# Side-chain changes in a minibinder against a xylose isomerase domain TIM barrel protein

Target, a xylose isomerase domain TIM barrel protein: MVAVDNLSLQLYTVRHKLEEDFDATLARIAEIGYTKVEPFGLVNLAPQLAEALPKYGLSAPSTHAGLLREDSGPIFEAAQQLGIGTVIDPFVEPARWQSADDIKATAEALNKAAAEGAEHGIAVGYHNHHFELESVIDGVHGLEILVAHLSDEVILEVDTYWAAVGGADVPALLGRLGDRVKALHVKDGDGTLDNKAQVAVGDGTIAVQDILAAAPTALRVVELDDFSGEIFDAVEGSFRYLTGQDFA

Starting binder, 68 residues: MFSEKVEKAWDLLMEQLEEVIEAAEDFEENGESPEDDGFAGFEFLYELAMFQSRLKLFLKAVEEDLAQ

Co-folded model of the target and the binder:
């Protein structure tokens, strides 16, 4: 079972609810029992987050933001204002994962961003999709080649669903990555690219318990990229499953 | 004709194409706005990458059907 204070929700999961009513969405997340969220689009959302997070007793230990392609100064300033300790770049395009040289260049850019983040007291990380694991160069996943060139302070948020889709043995991958893995995206479904087939954590075919055991201290960040039903049912179902409040 | 696997991969690709079109329109409308701070361009590139993945899936499914 996952302790509530080691559980977070990626706000991209409820992006459409945020557009409808930002305040009510954060209220509902807190009502379900989450105490932590992970924002996206940080600079744009920062004014609304500054109001809603303290109002509902929420904090954001991590955020997604495009550090490698956006102006990083405003990102770090917003994170600092909101008390966010880690900024995670969630995307480097698939073409960059095809050679060791391009992967090394990506690592060097992340190392530079991490040095800049340190000036603000903020850690920097990277979040994978499937294609960083689909990449295999001389028997090594592209994500692991990245790690070989990362400075020690750069952390990983491993999206364990997308890593499985990418063909990784996820528990073994997490074991090799070790303490660098500070967060997991915990996502469940049928293991395909069909986002609408994703389900509440515990309802799918992903070996969630084995994955959690392989990185026992990492922050557990719930996410669905899409869902074919009411999204808050999946968000609540994931909370109950992970905290042991499920009816089983 | 084509298998259910090809038809499903096609449907996923077309759904993703809709996301690409929406992101492209948003980028064209908002991408140079000071308030955007590069987010629309990021989203467009992201949706293109997701389209690329579904295209690869579709092409593989078609090739497997035609090899029968």
């Amino acid at each position: 079972m996952v302790a509530v204070d080691n559980l977070s929700l990626q706000l991209y999961t409820v992006r459409h609810k945020l557009e409808e009513d930002f305040d009510a969405t954060l209220a509902r997340i807190a009502e379900i029992g989450y105490t932590k969220v992970e924002p996206f689009g940080l600079v744009n959302l920062a004014p609304q987050l500054a109001e809603a997070l303290p109002k509902y007793g929420l904090s954001a230990p991590s955020t997604h933001a495009g550090l490698l392609r956006e102006d990083s100064g405003p990102i770090f300033e917003a994170a600092q204002q909101l008390g966010i300790g880690t900024v995670i770049d969630p995307f480097v395009e698939p073409a960059r994962w095809q050679s060791a040289d391009d992967i090394k260049a990506t690592a060097e850019a992340l190392n530079k961003a991490a040095a800049e983040g340190a000036e603000h007291g903020i850690a920097v990380g990277y979040h994978n999709h499937h294609f960083e694991l689909e990449s295999v160069i001389d028997g090594v996943h592209g994500l692991e080649i990245l790690v070989a060139h990362l400075s020690d302070e750069v952390i990983l948020e491993v999206d364990t669903y997308w890593a499985a889709v990418g063909g990784a043995d996820v528990p073994a991958l997490l074991g090799r990555l070790g303490d660098r893995v500070k967060a997991l995206h915990v996502k469940d479904g049928d293991g395909t690219l069909d986002n609408k087939a994703q389900v509440a954590v515990g309802d799918g075919t992903i070996a969630v318990q084995d994955i959690l055991a392989a990185a026992p201290t990492a922050l557990r960040v719930v996410e669905l990229d899409d869902f074919s039903g009411e999204i808050f049912d999946a968000v609540e179902g994931s909370f109950r499953y992970l905290t042991g409040q499920d009816f089983a | 004709m084509f298998s259910e696997k090809v038809e499903k991969a096609w449907d996923l690709l077309m759904e993703q194409l809709e996301e690409v079109i929406e992101a492209a329109e948003d980028f064209e409308e908002n991408g140079e706005s000071p308030e955007d701070d590069g987010f629309a361009g990021f989203e467009f590139l992201y949706e293109l990458a997701m389209f690329q993945s579904r295209l690869k899936l579709f092409l593989k499914a078609v090739e497997e059907d035609l090899a029968q």

The site combines nonpolar target side chains (F40, V43, P90, F91, P94, L193) with polar and charged ones (R69, E70, H129, H130, D194, N195), mostly in loops. The binder meets it chiefly through its second helix, with help from the first helix and the loop between them. All structures and outcomes here are computed, and none rests on a binding measurement.

Changes always refer to the binder. Each variant is made from, and compared with, the reference: the best design up to that point.

## D36L, A49Y and Q52V

Q: What do D36L in the loop and A49Y and Q52V in the second helix do?

A: They are predicted to weaken binding greatly, and the variant has no reliable placement on the target. Binder A49 originally nestles against target F91 and P94, where tyrosine may be too bulky. Binder D36 and Q52 have little contact to lose, but their changes could also contribute.

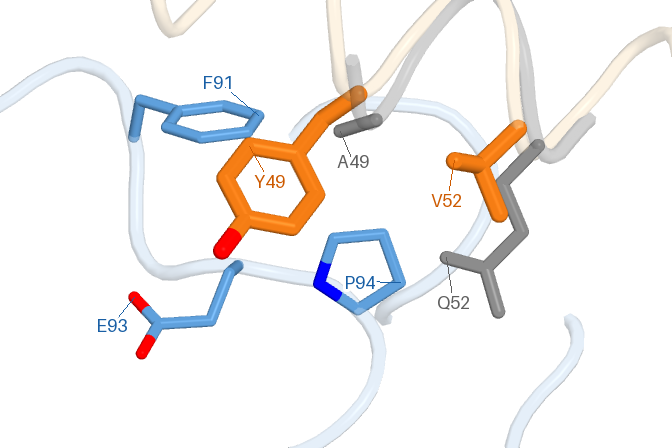
A49Y and Q52V near target F91, E93 and P94, with old side chains gray, new ones orange and target residues blue. Dashes in these pictures mark polar contacts in a single prediction; the discussion ignores those that don't recur across predictions.

## E15Q and Y46D

Q: How does E15Q, in the first helix, fare with Y46D in the second?

A: The variant ranks far lower, with its position uncertain. Binder E15 only grazes target K196, whereas Y46 lies against target F91 and H129. A short, charged aspartate may cover that surface poorly.

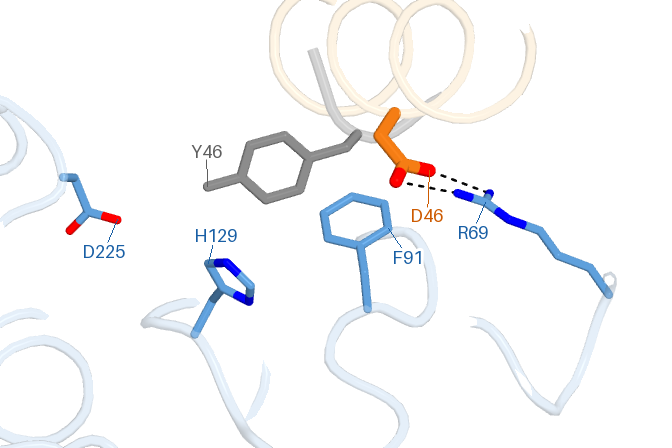
Y46D beside target R69, F91, H129 and D225.

## Y46Q and A49N

Q: What follows from the polar substitutions Y46Q and A49N?

A: Predicted binding is much weaker, and no dependable complex emerges. Both original residues touch target F91, so the pair may disturb one shared nonpolar patch. Their separate effects are unknown.

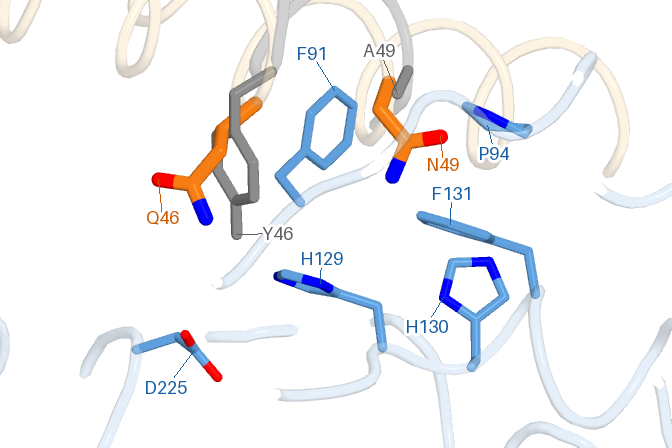
Y46Q and A49N among target F91, P94, H129, H130 and F131.

## A49V and L57A

Q: What happens with A49V and L57A, both in the second helix?

A: This variant ranks far lower. Valine keeps target F91 and P94 and adds F131, while alanine gives up the leucine's contact with target L193. Elsewhere, contacts shift toward target F91 and L193, and those with G66, R69 and N195 are trimmed. The branched valine may nudge the helix, though the lost leucine could matter too.

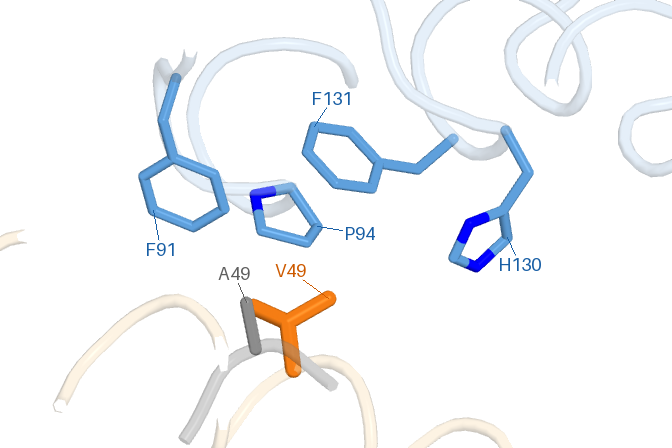
A49V next to target F91, P94, H130 and F131.

## G38K and A49F

Q: How does the loop change G38K perform with A49F?

A: The pair is predicted to weaken binding sharply, leaving the binding mode unresolved. Lysine might complement target E70, which binder G38 brushes, but it removes glycine's flexibility. Phenylalanine may also overfill the space by target F91 and P94.

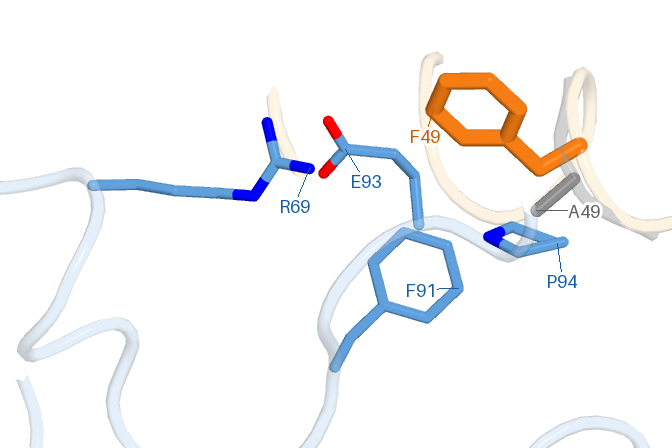
A49F near target R69, F91, E93 and P94.

## D37E, F42K and Y46D

Q: What is the effect of combining D37E, F42K and Y46D?

A: The design ranks far lower and finds no convincing orientation. Binder F42 originally rests on target G66, R69, P90 and F91, and lysine could be repelled by R69. The ring at binder position 46 also goes, and the loop acid beside target V43 and E70 lengthens, so the cause cannot be singled out.

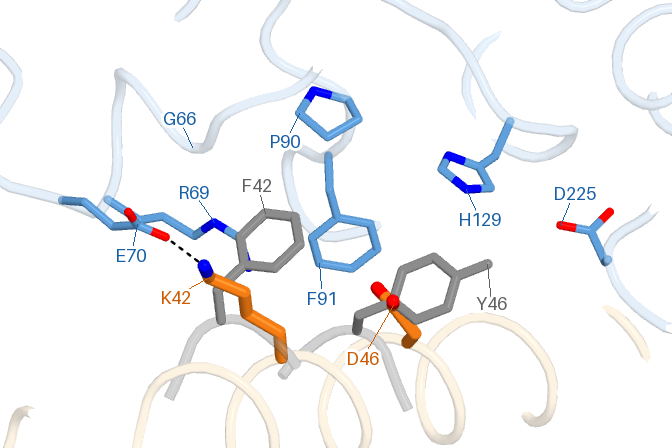
F42K and Y46D with target R69, P90, F91 and H129.

## N30E and R54L

Q: What do N30E in the first helix and R54L in the second do?

A: Predicted binding is essentially unchanged, and the reference stays. Binder position 30 is off the interface either way. Leucine keeps contact with target L193 but drops arginine's hydrogen bonds to the L193 backbone and N195. Binder E43 gains one to target Y12, which may compensate.

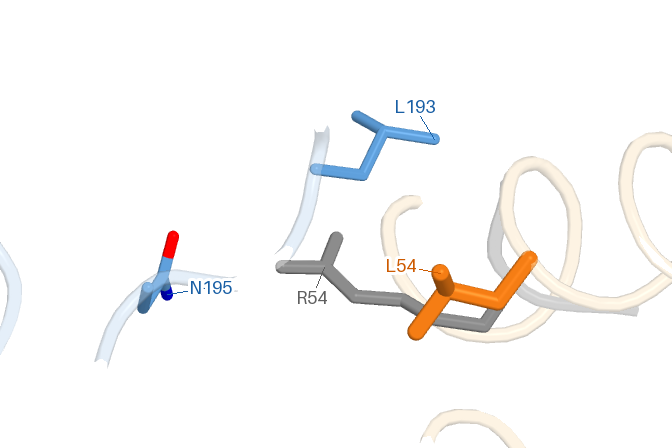
R54L beside target L193 and N195.

## F42Q and R54L

Q: How does R54L fare when paired with F42Q?

A: The pair is predicted to strengthen binding, and this variant becomes the reference. Glutamine only skims the surface that phenylalanine covered, while binder L54 rests on target L193. Binder E43 again bonds to target Y12, and L57 leaves target L193. Since R54L made little difference alongside N30E, F42Q plausibly helps. A polar side chain may suit the neighborhood of target R69 and E70, though the contacts alone do not explain the gain.

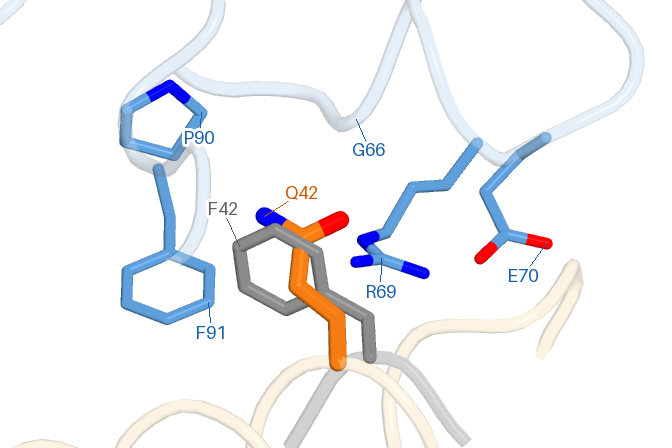
F42Q near target G66, R69, E70, P90 and F91.

## D37N, M50T and S53N

Q: What comes of D37N, M50T and S53N together?

A: They rank far lower, with no trustworthy docking. In the reference, binder D37 touches target V43, M50 leans on target H130, and S53 hydrogen-bonds to that histidine. Shortening the methionine and enlarging the serine may spoil the fit around H130.

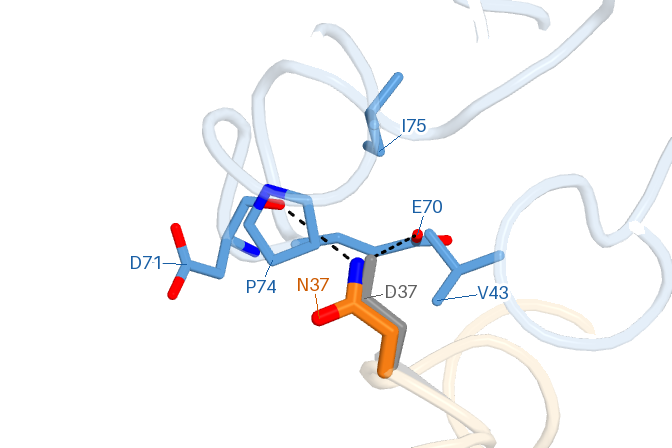
D37N near target V43, E70, D71, P74 and I75.

## E35D and L54R

Q: What happens with E35D in the loop and L54R, which restores the arginine?

A: Binding is predicted to weaken. Arginine recovers its hydrogen bonds to target L193 and N195, but binder position 35 loses its backbone hydrogen bond with target N44. The shorter aspartate may reshape the loop, and the recovered bonds do not bring a net gain.

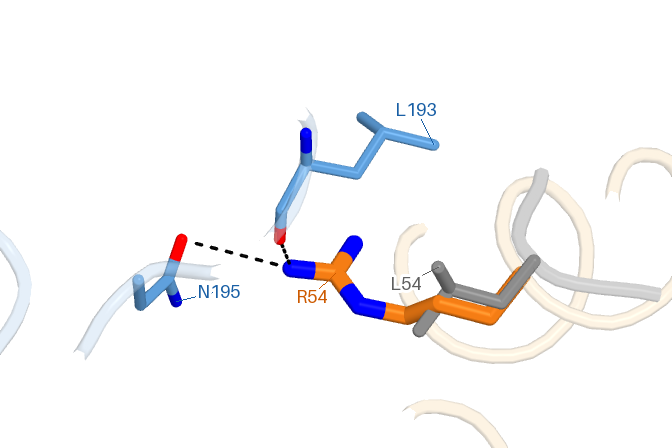
L54R beside target L193 and N195.

## G38Y and Y46F

Q: How do G38Y and Y46F compare with the reference?

A: They rank lower. Phenylalanine keeps the contacts with target F91 and H129, and the new tyrosine settles against target E70. Binder E35 replaces D37 at target V43, suggesting a loop rearrangement that may be costly.

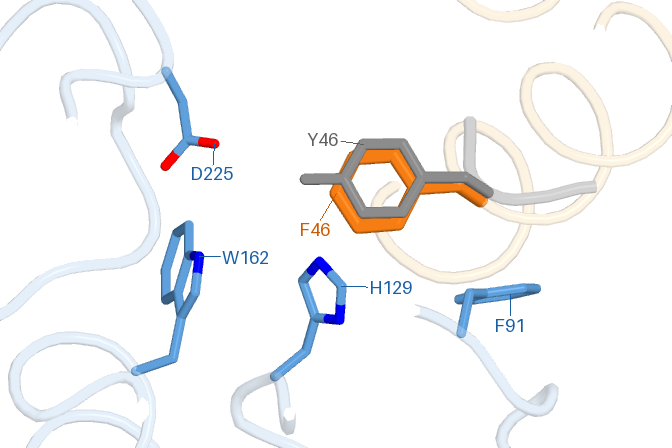
Y46F among target F91, H129, W162 and D225.

## F39V and Y46F

Q: What if Y46F comes with F39V, near the start of the second helix?

A: Predicted binding falls steeply. Binder F46 still meets target F91 and H129, but valine only grazes target G41 and E70, where F39 lay across F40 and G41. Losing that broad ring contact is the likelier cause, although Y46F is not tested alone.

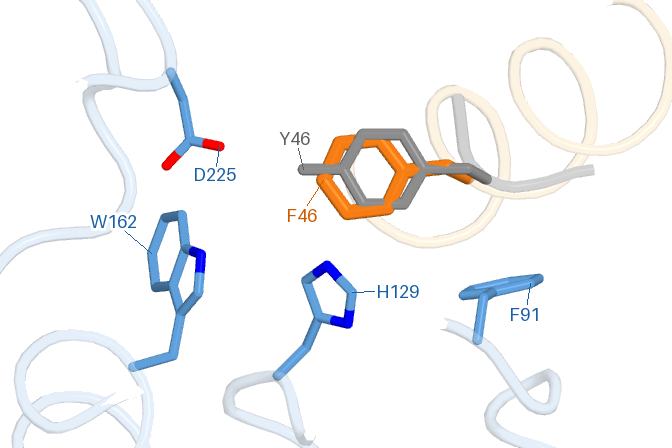
Y46F with target F91, H129, W162 and D225.

## L12Q, E35D and L45F

Q: What do L12Q, E35D and L45F do across the two helices and loop?

A: The variant ranks lower. Binder F45 keeps target R69 and adds F91, but Q12 loosens the first helix's contact with target D194. Binder D35 again lacks the backbone bond to target N44. These losses may outweigh the added aromatic contact.

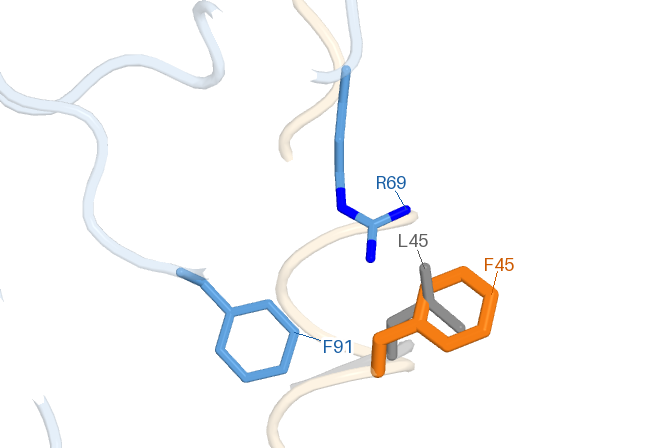
L45F against target R69 and F91.

## G38E, F39Y and Q52R

Q: How does the combination G38E, F39Y and Q52R fare?

A: It is predicted to weaken binding. Tyrosine preserves contact with target F40 and G41, and arginine, like glutamine, just reaches target P94. Binder E38 sits near the acidic target E70 and D71, so repulsion is a plausible cost. Binder D37 also leaves target V43.

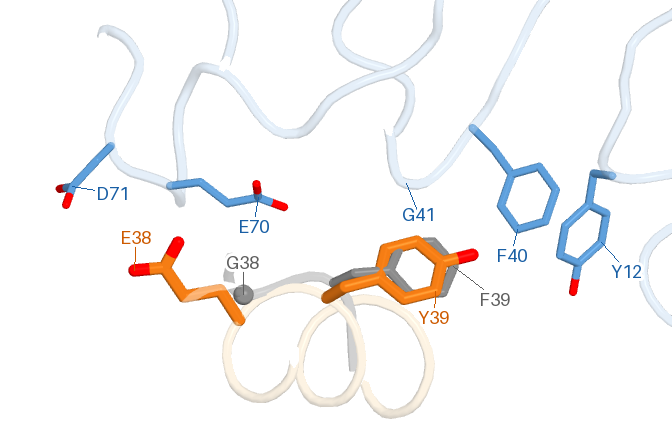
F39Y and G38E near target F40, G41, E70 and D71.

## E35R, G38N and L54Y

Q: What results from E35R, G38N and L54Y?

A: The design ranks far lower. Tyrosine touches target L193 and hydrogen-bonds to its backbone, while asparagine stays at the fringe of target E70. Binder position 35 loses target N44 and D37 loses V43, pointing to a detached loop as a likely cause.

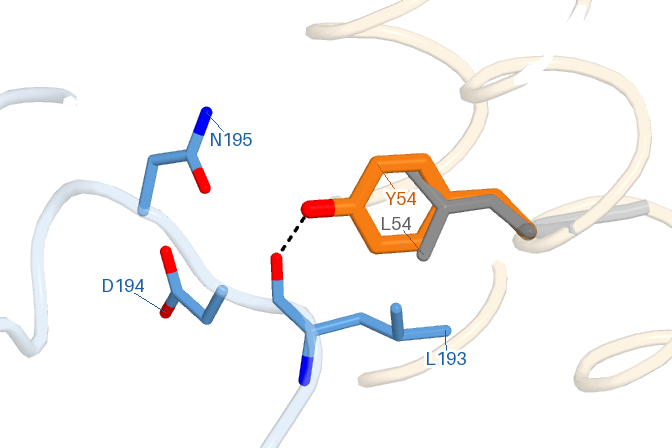
L54Y beside target L193, D194 and N195.

## D11S, Y46E and E47N

Q: What is the outcome of D11S in the first helix with Y46E and E47N in the second?

A: They are predicted to strengthen binding, and this variant is the new reference. Binder position 11 stays off the target, and N47 gives up a faint contact with target Y12. Glutamate at 46 keeps target F91 but not H129, while binder M50 gains target W162 and L193.

Position 46 therefore need not be aromatic. Glutamate's longer chain may reach F91 better than aspartate's, and removing the ring may let M50 settle. No single change can be credited.

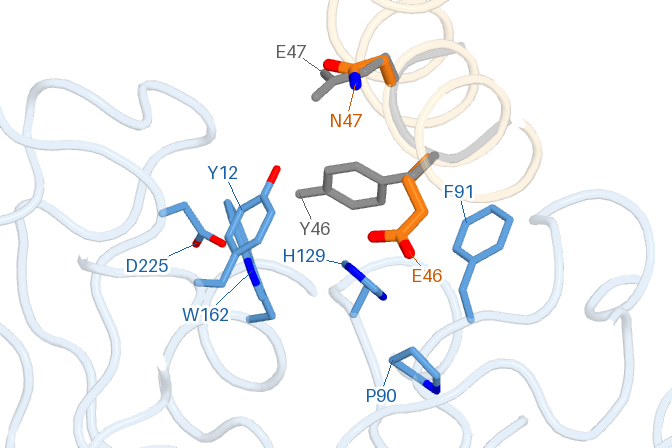
Y46E and E47N among target Y12, F91, H129 and W162.

## N30Q and Q52E

Q: What do N30Q and Q52E do?

A: The ranking is about level, so the reference is retained. Binder position 30 remains away from the target, and 52 still only brushes target P94, consistent with peripheral roles. Binder F39 picks up target Y12 without evident benefit.

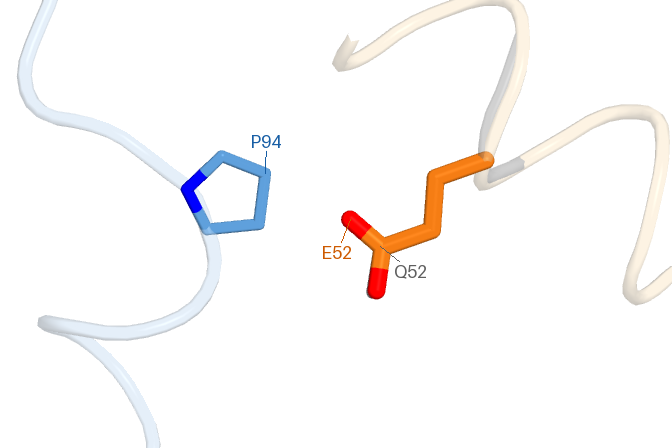
Q52E near target P94.

## Q52M and S53D

Q: How do the neighboring changes Q52M and S53D fare?

A: Much weaker binding is predicted. Methionine loses the light contact with target P94. Aspartate keeps the hydrogen bond to target H130 but brings a negative charge close to target E134, and that repulsion may dominate.

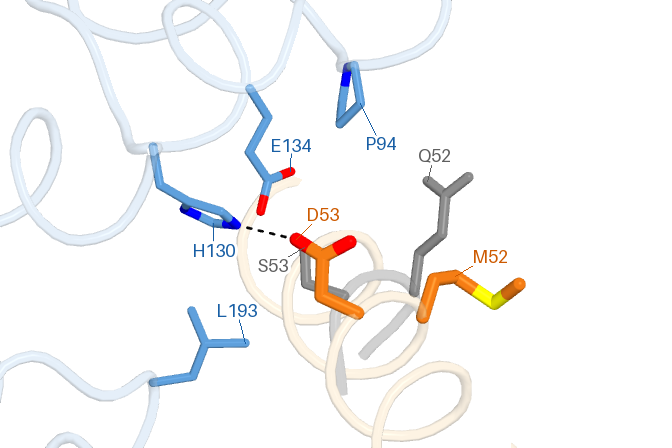
S53D and Q52M near target P94, H130, E134 and L193.

## The resulting design

The best design carries D11S, F42Q, Y46E, E47N and R54L. It ranks higher than the start, and its interface is predicted with confidence.

Final sequence: MFSEKVEKAWSLLMEQLEEVIEAAEDFEENGESPEDDGFAGQEFLENLAMFQSLLKLFLKAVEEDLAQ

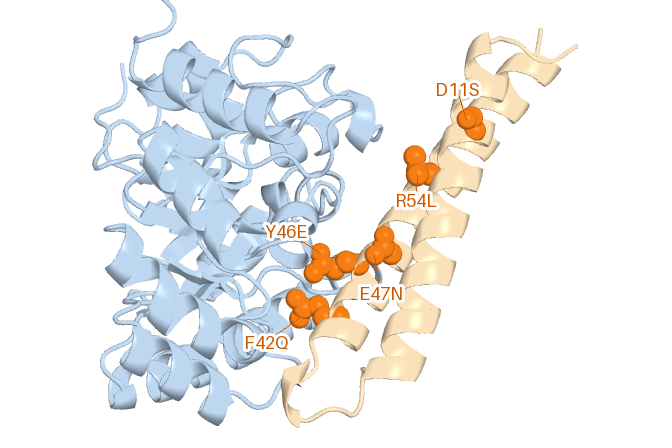
The whole final complex, with the target pale blue, the binder pale orange and side chains that differ from the start as orange spheres.

## What the target wants from a binder

The predictions favor a second helix that fits closely around target F91, using binder L45, E46 and a small A49, which also meets target P94. Every variant enlarging position 49 ranks far lower, though always with other changes. They also favor an aromatic ring at binder 39 over target F40 and G41, and a small, neutral hydrogen-bonding S53 at target H130.

Nonpolar M50 and L54 cover target L193, with M50 also reaching W162. Binder E43 hydrogen-bonds to target Y12, and binder L12 rests against target D194. Polar side chains can serve at binder 42 and 46, as Q42 and E46 show.

In the loop, the predictions favor keeping E35, D37 and G38. They argue against further negative charge near target E70, D71 or E134, and against assuming that an extra contact or hydrogen bond makes a better design.